The surface covered by this binder lay mainly along a helix of the target, where nonpolar side chains sat among lysines and glutamates, and extended onto the target's N-terminal loop. The target was a bacterial hydrogenase formation chaperone of the HypC/HybG/HupF family, and the binder was a 94-residue minibinder that met it with helices 3 and 4.

Target sequence: MCLAIPGKIIETFDENGLKMGKIDYSGSVSKACLAYVPEADVGQYVIVHAGFAISVLDEEEAQKSLEAWDEITDKLREEGYEVENEPLSDKKKREQDQK

Starting binder sequence: SMYYDVERLKRLIPNVRTAQMRRILIEAADEFMRRAGEGASESQILDLILNYIIRIMRAAEENAPTEDPEALKRDIFLALEFLKDLYVIFKDHQ

Computed backbone of the complex, before any changes:
């Protein structure tokens, strides 16, 4: 189970005319395109889907979301479910083979 | 209010393409409001959310034979976010 948790923008930069961000997911860092959320800046949180930031959260909203996911995932793991808290853009789906 | 926040969230349910998952989310919202209105504890609400997450994952397995697996993955993402947001709403109103 792959969850799209909020990540904190720790750096912004331009790449080929696109605004990009380095996004920190509790110590795991990856890049995401910020073109759809041009107002996003360092210190704010984003939800990333398919390599693009799609929404911006303030710090309070992001913390509430992260705490909720931590509680949910802790409980799921206690019950024997496998849970991954990694962003989709960082892990690339290795099993996306067409069948 | 909690009612208003949940009604706003329910407006996202039609974005979930899988009919079985939409029904699960409607049930989750309705049971959430009933349990919260009856004075359920945070632990009880978390257990409720967990049960519905498991139901979404079972529905995902039942729908995995599909011509559009990316749409199914999007539905799972939206459904899990919905259920997590119910828990956030509960905590916001404590």
């Amino acid at each position: 189970m792959c969850l799209a948790i909020p990540g904190k923008i720790i750096e912004t930069f331009d790449e080929n005319g696109l605004k990009m961000g380095k996004i920190d997911y509790s110590g795991s860092v990856s890049k995401a395109c910020l073109a759809y959320v041009p107002e996003a800046d360092v210190g704010q949180y984003v939800i990333v889907h398919a390599g693009f930031a799609i929404s911006v959260l303030d710090e309070e909203e992001a913390q509430k979301s992260l705490e909720a996911w931590d509680e949910i995932t802790d409980k799921l793991r206690e019950e024997g479910y496998e849970v991954e808290n990694e962003p989709l853009s960082d892990k690339k789906k290795r099993e996306q083979d067409q069948k | 209010s909690m009612y208003y926040d949940v009604e706003r969230l329910k407006r996202l349910i039609p974005n979930v393409r899988t009919a079985q998952m939409r029904r699960i989310l409607i049930e989750a919202a309705d049971e959430f409001m009933r349990r919260a209105g009856e004075g359920a504890s945070e632990s009880q609400i978390l257990d409720l959310i967990l049960n519905y997450i498991i139901r979404i994952m079972r529905a995902a397995e039942e729908n995995a034979p599909t011509e559009d697996p990316e749409a199914l993955k999007r539905d799972i993402f939206l459904a899990l976010e919905f259920l997590k947001d119910l828990y956030v709403i509960f905590k916001d109103h404590q």

All structures were modeled, so every effect on binding described here is a prediction and not a measurement. Each candidate carried one mutation and was compared with the template, meaning the best design up to that point, beginning with the starting binder.

Val88→Phe, in helix 4, seemed to leave predicted affinity for the target lower. The valine had rested against target Lys64, whereas the candidate could not be placed on the target with confidence. An aromatic ring may have been too bulky for a spot that suited a small branched side chain, and the valine was kept.

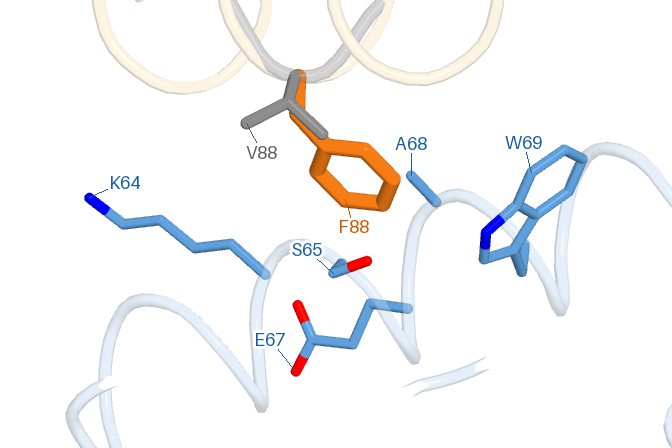
Val88→Phe laid onto the earlier design's pose, with the old side chain in gray, the new one in orange, and target Lys64, Ser65, Glu67, Ala68 and Trp69 in blue. Each close-up shows one of several predicted models, with close polar atoms joined by dashes; the text counts only contacts that most of the models share.

Introducing Asp47→Trp into helix 3 decreased the binder's computed affinity. The aspartate had formed a salt bridge with target Lys75, and no reliable binding arrangement emerged with tryptophan. The mutation both removed a charge and added a large ring, so this candidate alone could not show which mattered. The template was unchanged.

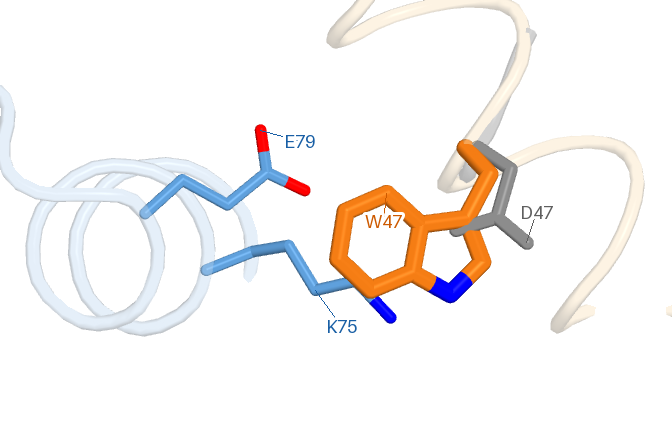
Asp47→Trp overlaid on the earlier design's pose, beside target Lys75 and Glu79.

When the Arg74→Phe candidate was assessed, it was predicted to bind more strongly than the template. The arginine, in helix 4, had made no lasting contact, while the phenylalanine lay against His49 in a strand of the target. Binder Leu50 also picked up a contact with target Ile72. Ring-against-ring packing probably gave the binder an extra foothold, and this candidate became the template.

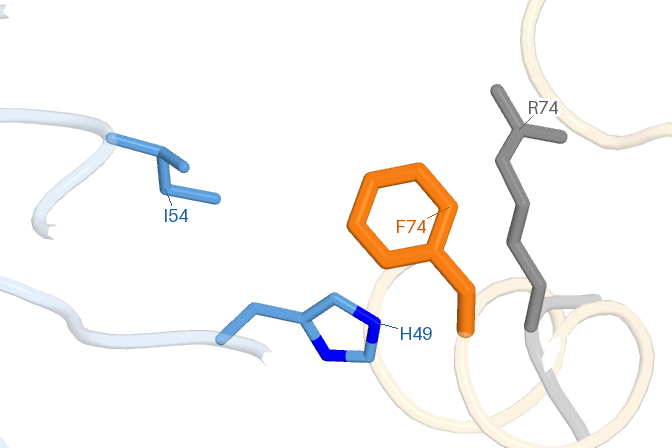
Arg74→Phe with target His49 and Ile54.

Versus the new template, the Leu46→Glu candidate was predicted to be by far the weaker binder. In helix 3, the leucine had covered target Ile72 and Lys75, and with glutamate the model found no convincing placement. Although a lysine was nearby to pair with, putting a carboxylate against an isoleucine likely cost more than such a pairing could repay. Leu46 stayed.

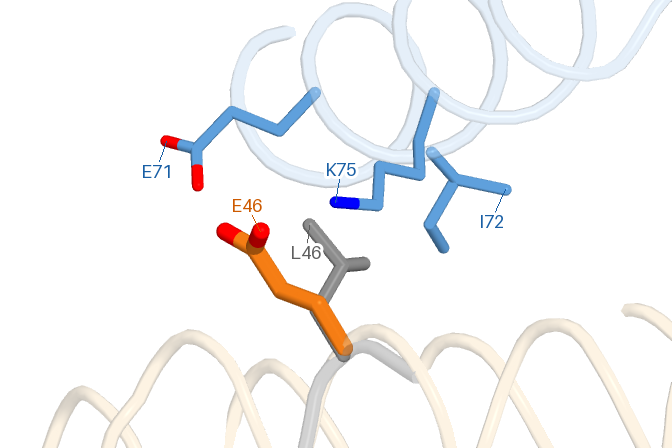
Leu46→Glu superimposed on the earlier design's pose, with target Glu71, Ile72 and Lys75.

With Lys73→Asp, in helix 4, predicted binding went up sharply. The lysine had lacked a steady partner, but the aspartate made a hydrogen bond to target His49, the residue already contacted by binder Phe74. A short carboxylate is a good acceptor for a histidine ring NH, which may account for the gain. The mutation joined Phe74 in the template.

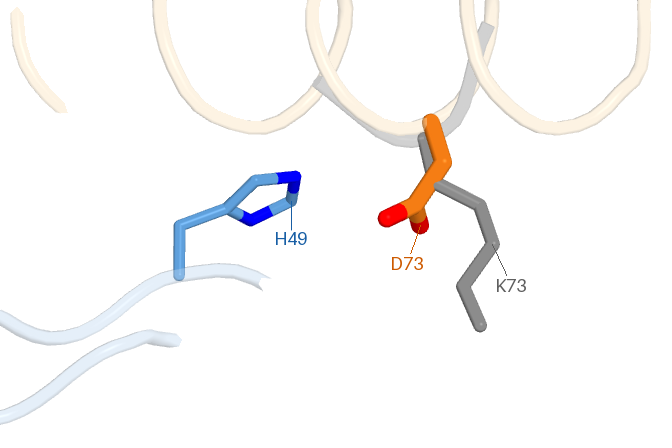
Lys73→Asp beside target His49.

On the next prediction, Leu80→Val would make binding weaker. This helix 4 leucine had only brushed target Cys2, Leu3 and Trp69, and the valine settled against Trp69 alone. The longer side chain's light reach toward the target's N-terminus may have been worth more than it appeared, though the contacts offered no firm explanation. The leucine was retained.

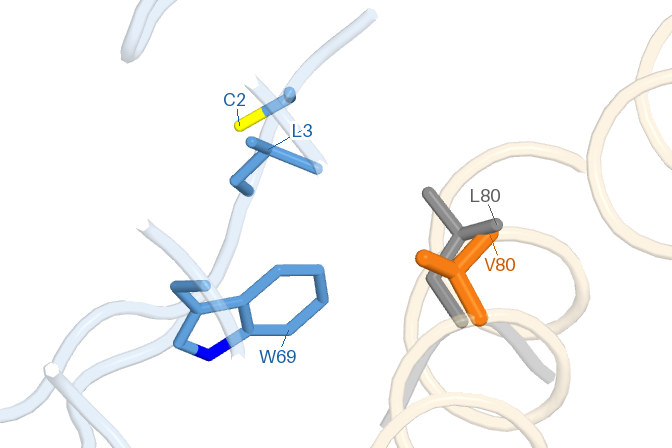
Leu80→Val with target Cys2, Leu3 and Trp69.

Phe77→Ser appeared to leave modeled affinity far lower. In the template, this helix 4 ring nestled among target Ala4, Ile47, His49 and Ile54, spanning the N-terminal loop and the strand surface. Serine touched His49 and hydrogen-bonded to it but lost the other partners. The new polar bond was apparently a poor exchange for broad hydrophobic packing, and the candidate was dropped.

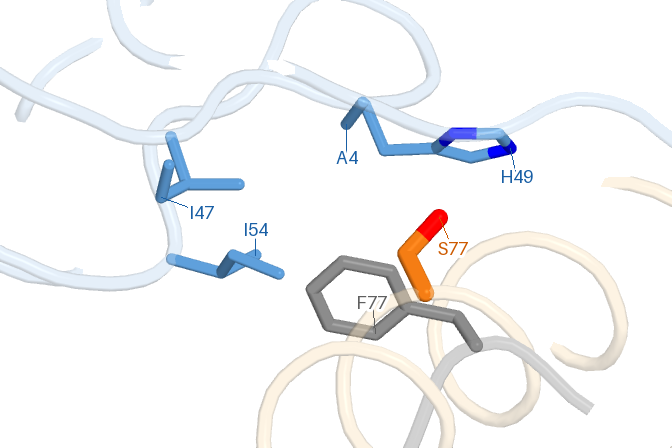
Phe77→Ser among target Ala4, Ile47, His49 and Ile54.

Introducing Lys84→Arg into helix 4 greatly decreased predicted affinity. The lysine had hydrogen-bonded to target Ser65 while lying along Ser65, Ala68, Trp69 and Ile72. Arginine kept all of these interactions, so the contacts did not explain the loss. Its broad guanidinium group may have fitted less comfortably, and the template kept its lysine.

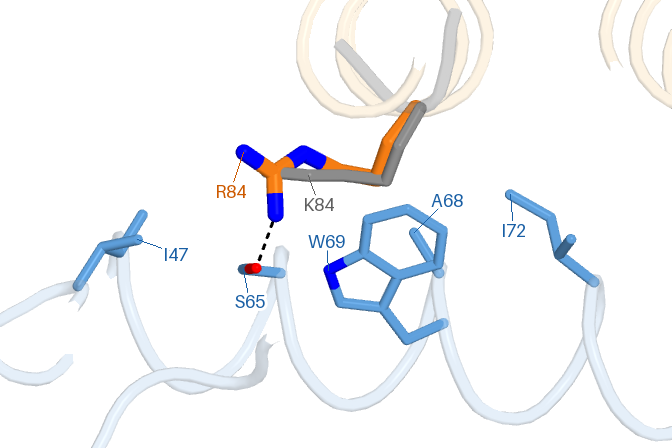
Lys84→Arg with target Ile47, Ser65, Ala68, Trp69 and Ile72.

Binding was then assessed for Lys84→Ile, and this candidate was computed to bind much less strongly than the template. No dependable complex was obtained. Isoleucine cannot make the hydrogen bond to target Ser65, and its short, branched shape probably could not follow the lysine's path across target Ala68, Trp69 and Ile72. It was not carried forward.

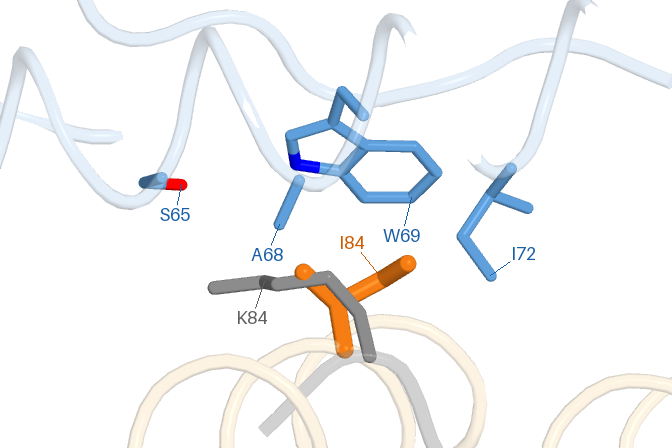
Lys84→Ile with target Ser65, Ala68, Trp69 and Ile72.

Against the template, the Asp92→Leu candidate was expected to be the weaker binder. Near the end of helix 4, the aspartate had both leaned on target Lys64 and formed a salt bridge with it. Leucine preserved the packing without the charge pair, which suggested that the charge was the useful part. Asp92 remained.

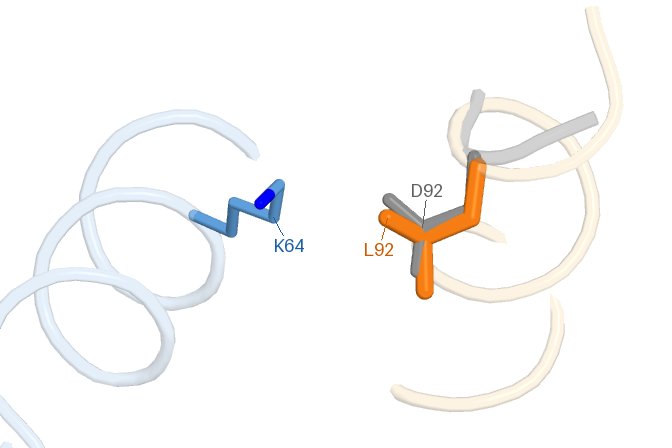
Asp92→Leu beside target Lys64.

What happened with Leu50→Val, in helix 3, was that predicted binding rose. Valine touched the same target residues as leucine had, Ile72, Lys75 and Leu76, but its neighbors' contacts changed. Binder Leu46 now reached target Glu71, binder Ile53 and Ile54 both met target Leu76, and binder Asp47 was no longer close to the like charge of target Glu79. The smaller side chain may have let the helix seat more snugly. Val50 entered the template.

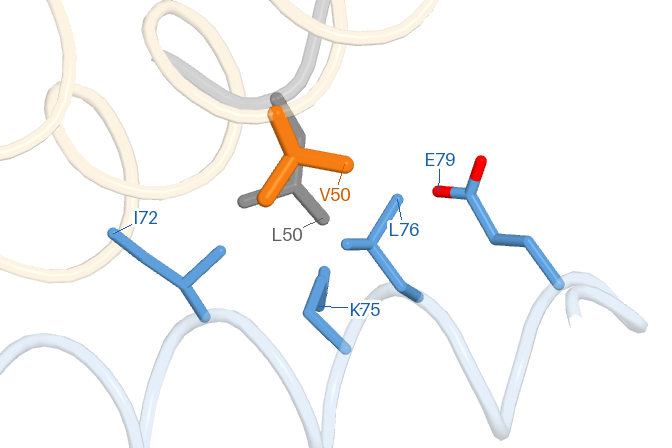
Leu50→Val with target Ile72, Lys75, Leu76 and Glu79.

As predicted by the model, Pro69→Val would make binding little different. Neither proline nor valine at this helix 4 position held a steady contact with the target, which was consistent with a site outside the working interface. The template was left as it stood.

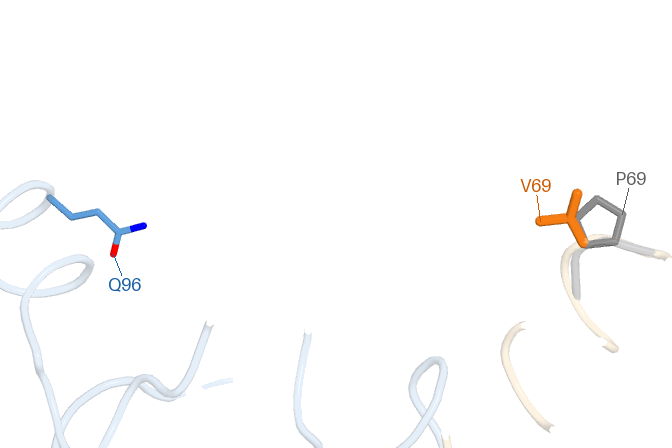
Pro69→Val with target Gln96.

It seemed that Glu81→Val left computed affinity much lower. The glutamate, in helix 4, had lain against target Ile47. Valine lost that contact and only grazed target Ala4, although binder Leu80 gained packing on target Met1. Side-chain length probably counted for more here than nonpolar character, and the glutamate was kept.

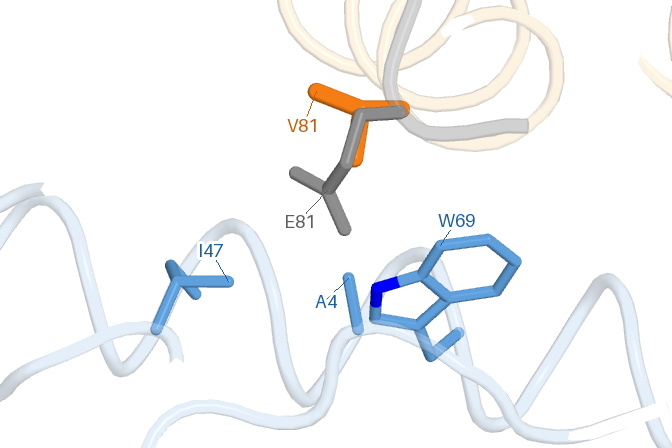
Glu81→Val with target Ala4, Ile47 and Trp69.

Putting Lys84→Leu into the binder steeply decreased its predicted affinity. Leucine still met target Ala68 and Trp69 but gave up target Ile72 and Ser65, including the hydrogen bond. The bond from binder Asp73 to target His49, no longer evident in the current template, returned without rescuing the candidate. Since neither arginine's charge nor two aliphatic side chains could stand in for it, lysine's combination of a slender chain and an amine tip was probably what suited the site, and it stayed.

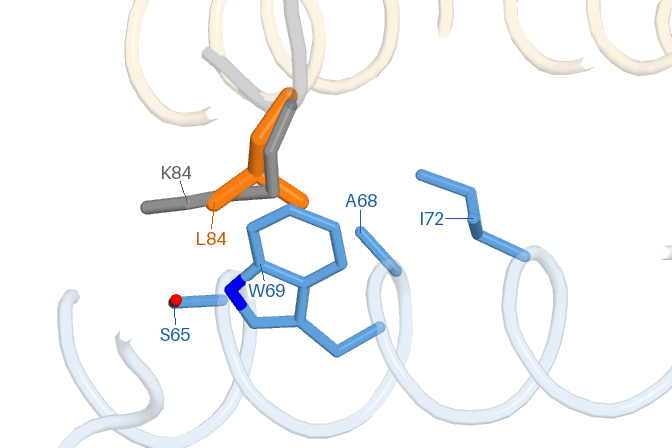
Lys84→Leu with target Ser65, Ala68, Trp69 and Ile72.

Assessed for binding to the target, the Phe74→Leu candidate was modeled as holding less strongly than the template. Both side chains sat against target His49, so the difference did not come from a lost partner. A flat aromatic face likely matched the histidine ring better than a branched aliphatic group did, and Phe74 was retained.

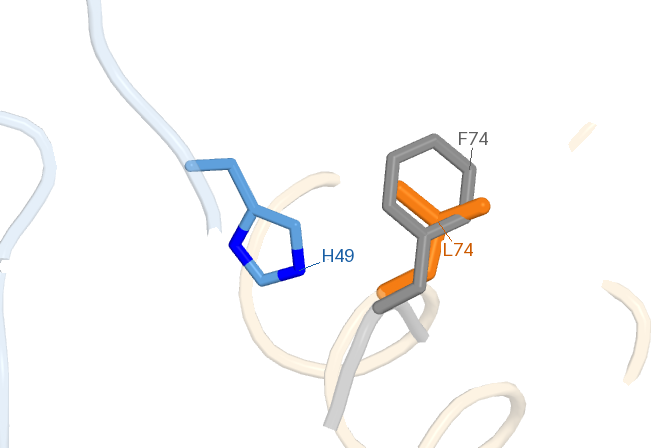
Phe74→Leu beside target His49.

Versus the template, the Asp47→Thr candidate was predicted to be about an equally good binder. The salt bridge to target Lys75 gave way to a glancing contact, which implied that the charge pair contributed little in this template. The earlier loss with tryptophan may therefore have owed more to bulk than to charge. With no clear gain, the mutation was not adopted.

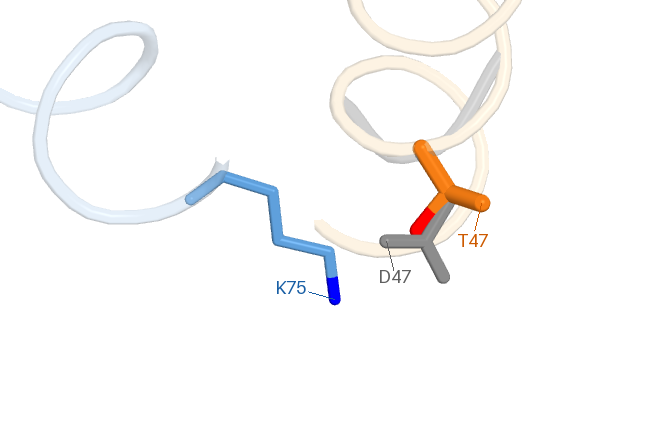
Asp47→Thr beside target Lys75.

The best design overall carried Lys73→Asp, Arg74→Phe and Leu50→Val. It ranked far above the starting binder in predicted binding, and its interface was modeled with confidence.

Final binder sequence: SMYYDVERLKRLIPNVRTAQMRRILIEAADEFMRRAGEGASESQILDLIVNYIIRIMRAAEENAPTEDPEALDFDIFLALEFLKDLYVIFKDHQ

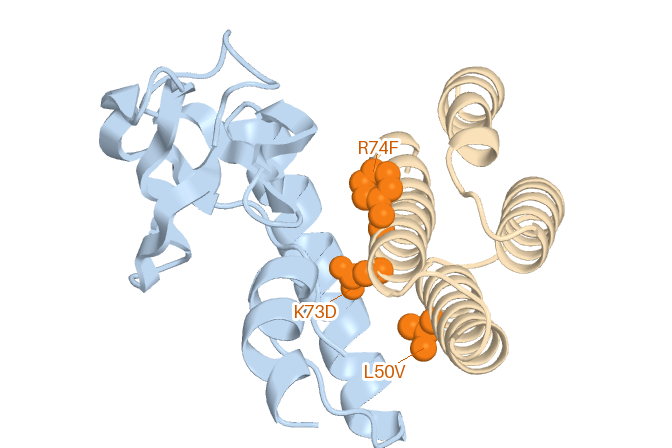
The whole final complex, with the target in pale blue, the binder in pale orange and the side chains that differ from the start as orange spheres.

On the target's strand surface, the predictions favored aromatic residues from binder helix 4: Phe77 across target Ala4, Ile47, His49 and Ile54, and Phe74 against His49. They also favored the reach of binder Glu81 to target Ile47, and aspartate over lysine at binder position 73, although its hydrogen bond to His49 was not a steady feature of the final model. Along the target's helix, they favored binder Lys84 at target Ser65, an acid at binder position 92 for target Lys64, and nonpolar packing around target Ile72 and Leu76 from binder Leu46 and a compact Val50. Binder Tyr87 and Lys91 engaged target Glu71, and binder Ile49, Ile53, Ile54 and Met57 extended the nonpolar face, but none of these was varied.

The predictions disfavored large rings at binder positions 47 and 88, an acid at 46, shorter side chains at 77, 80 and 81, and every replacement tried for Lys84, even arginine. They left room for threonine at position 47 and valine at position 69.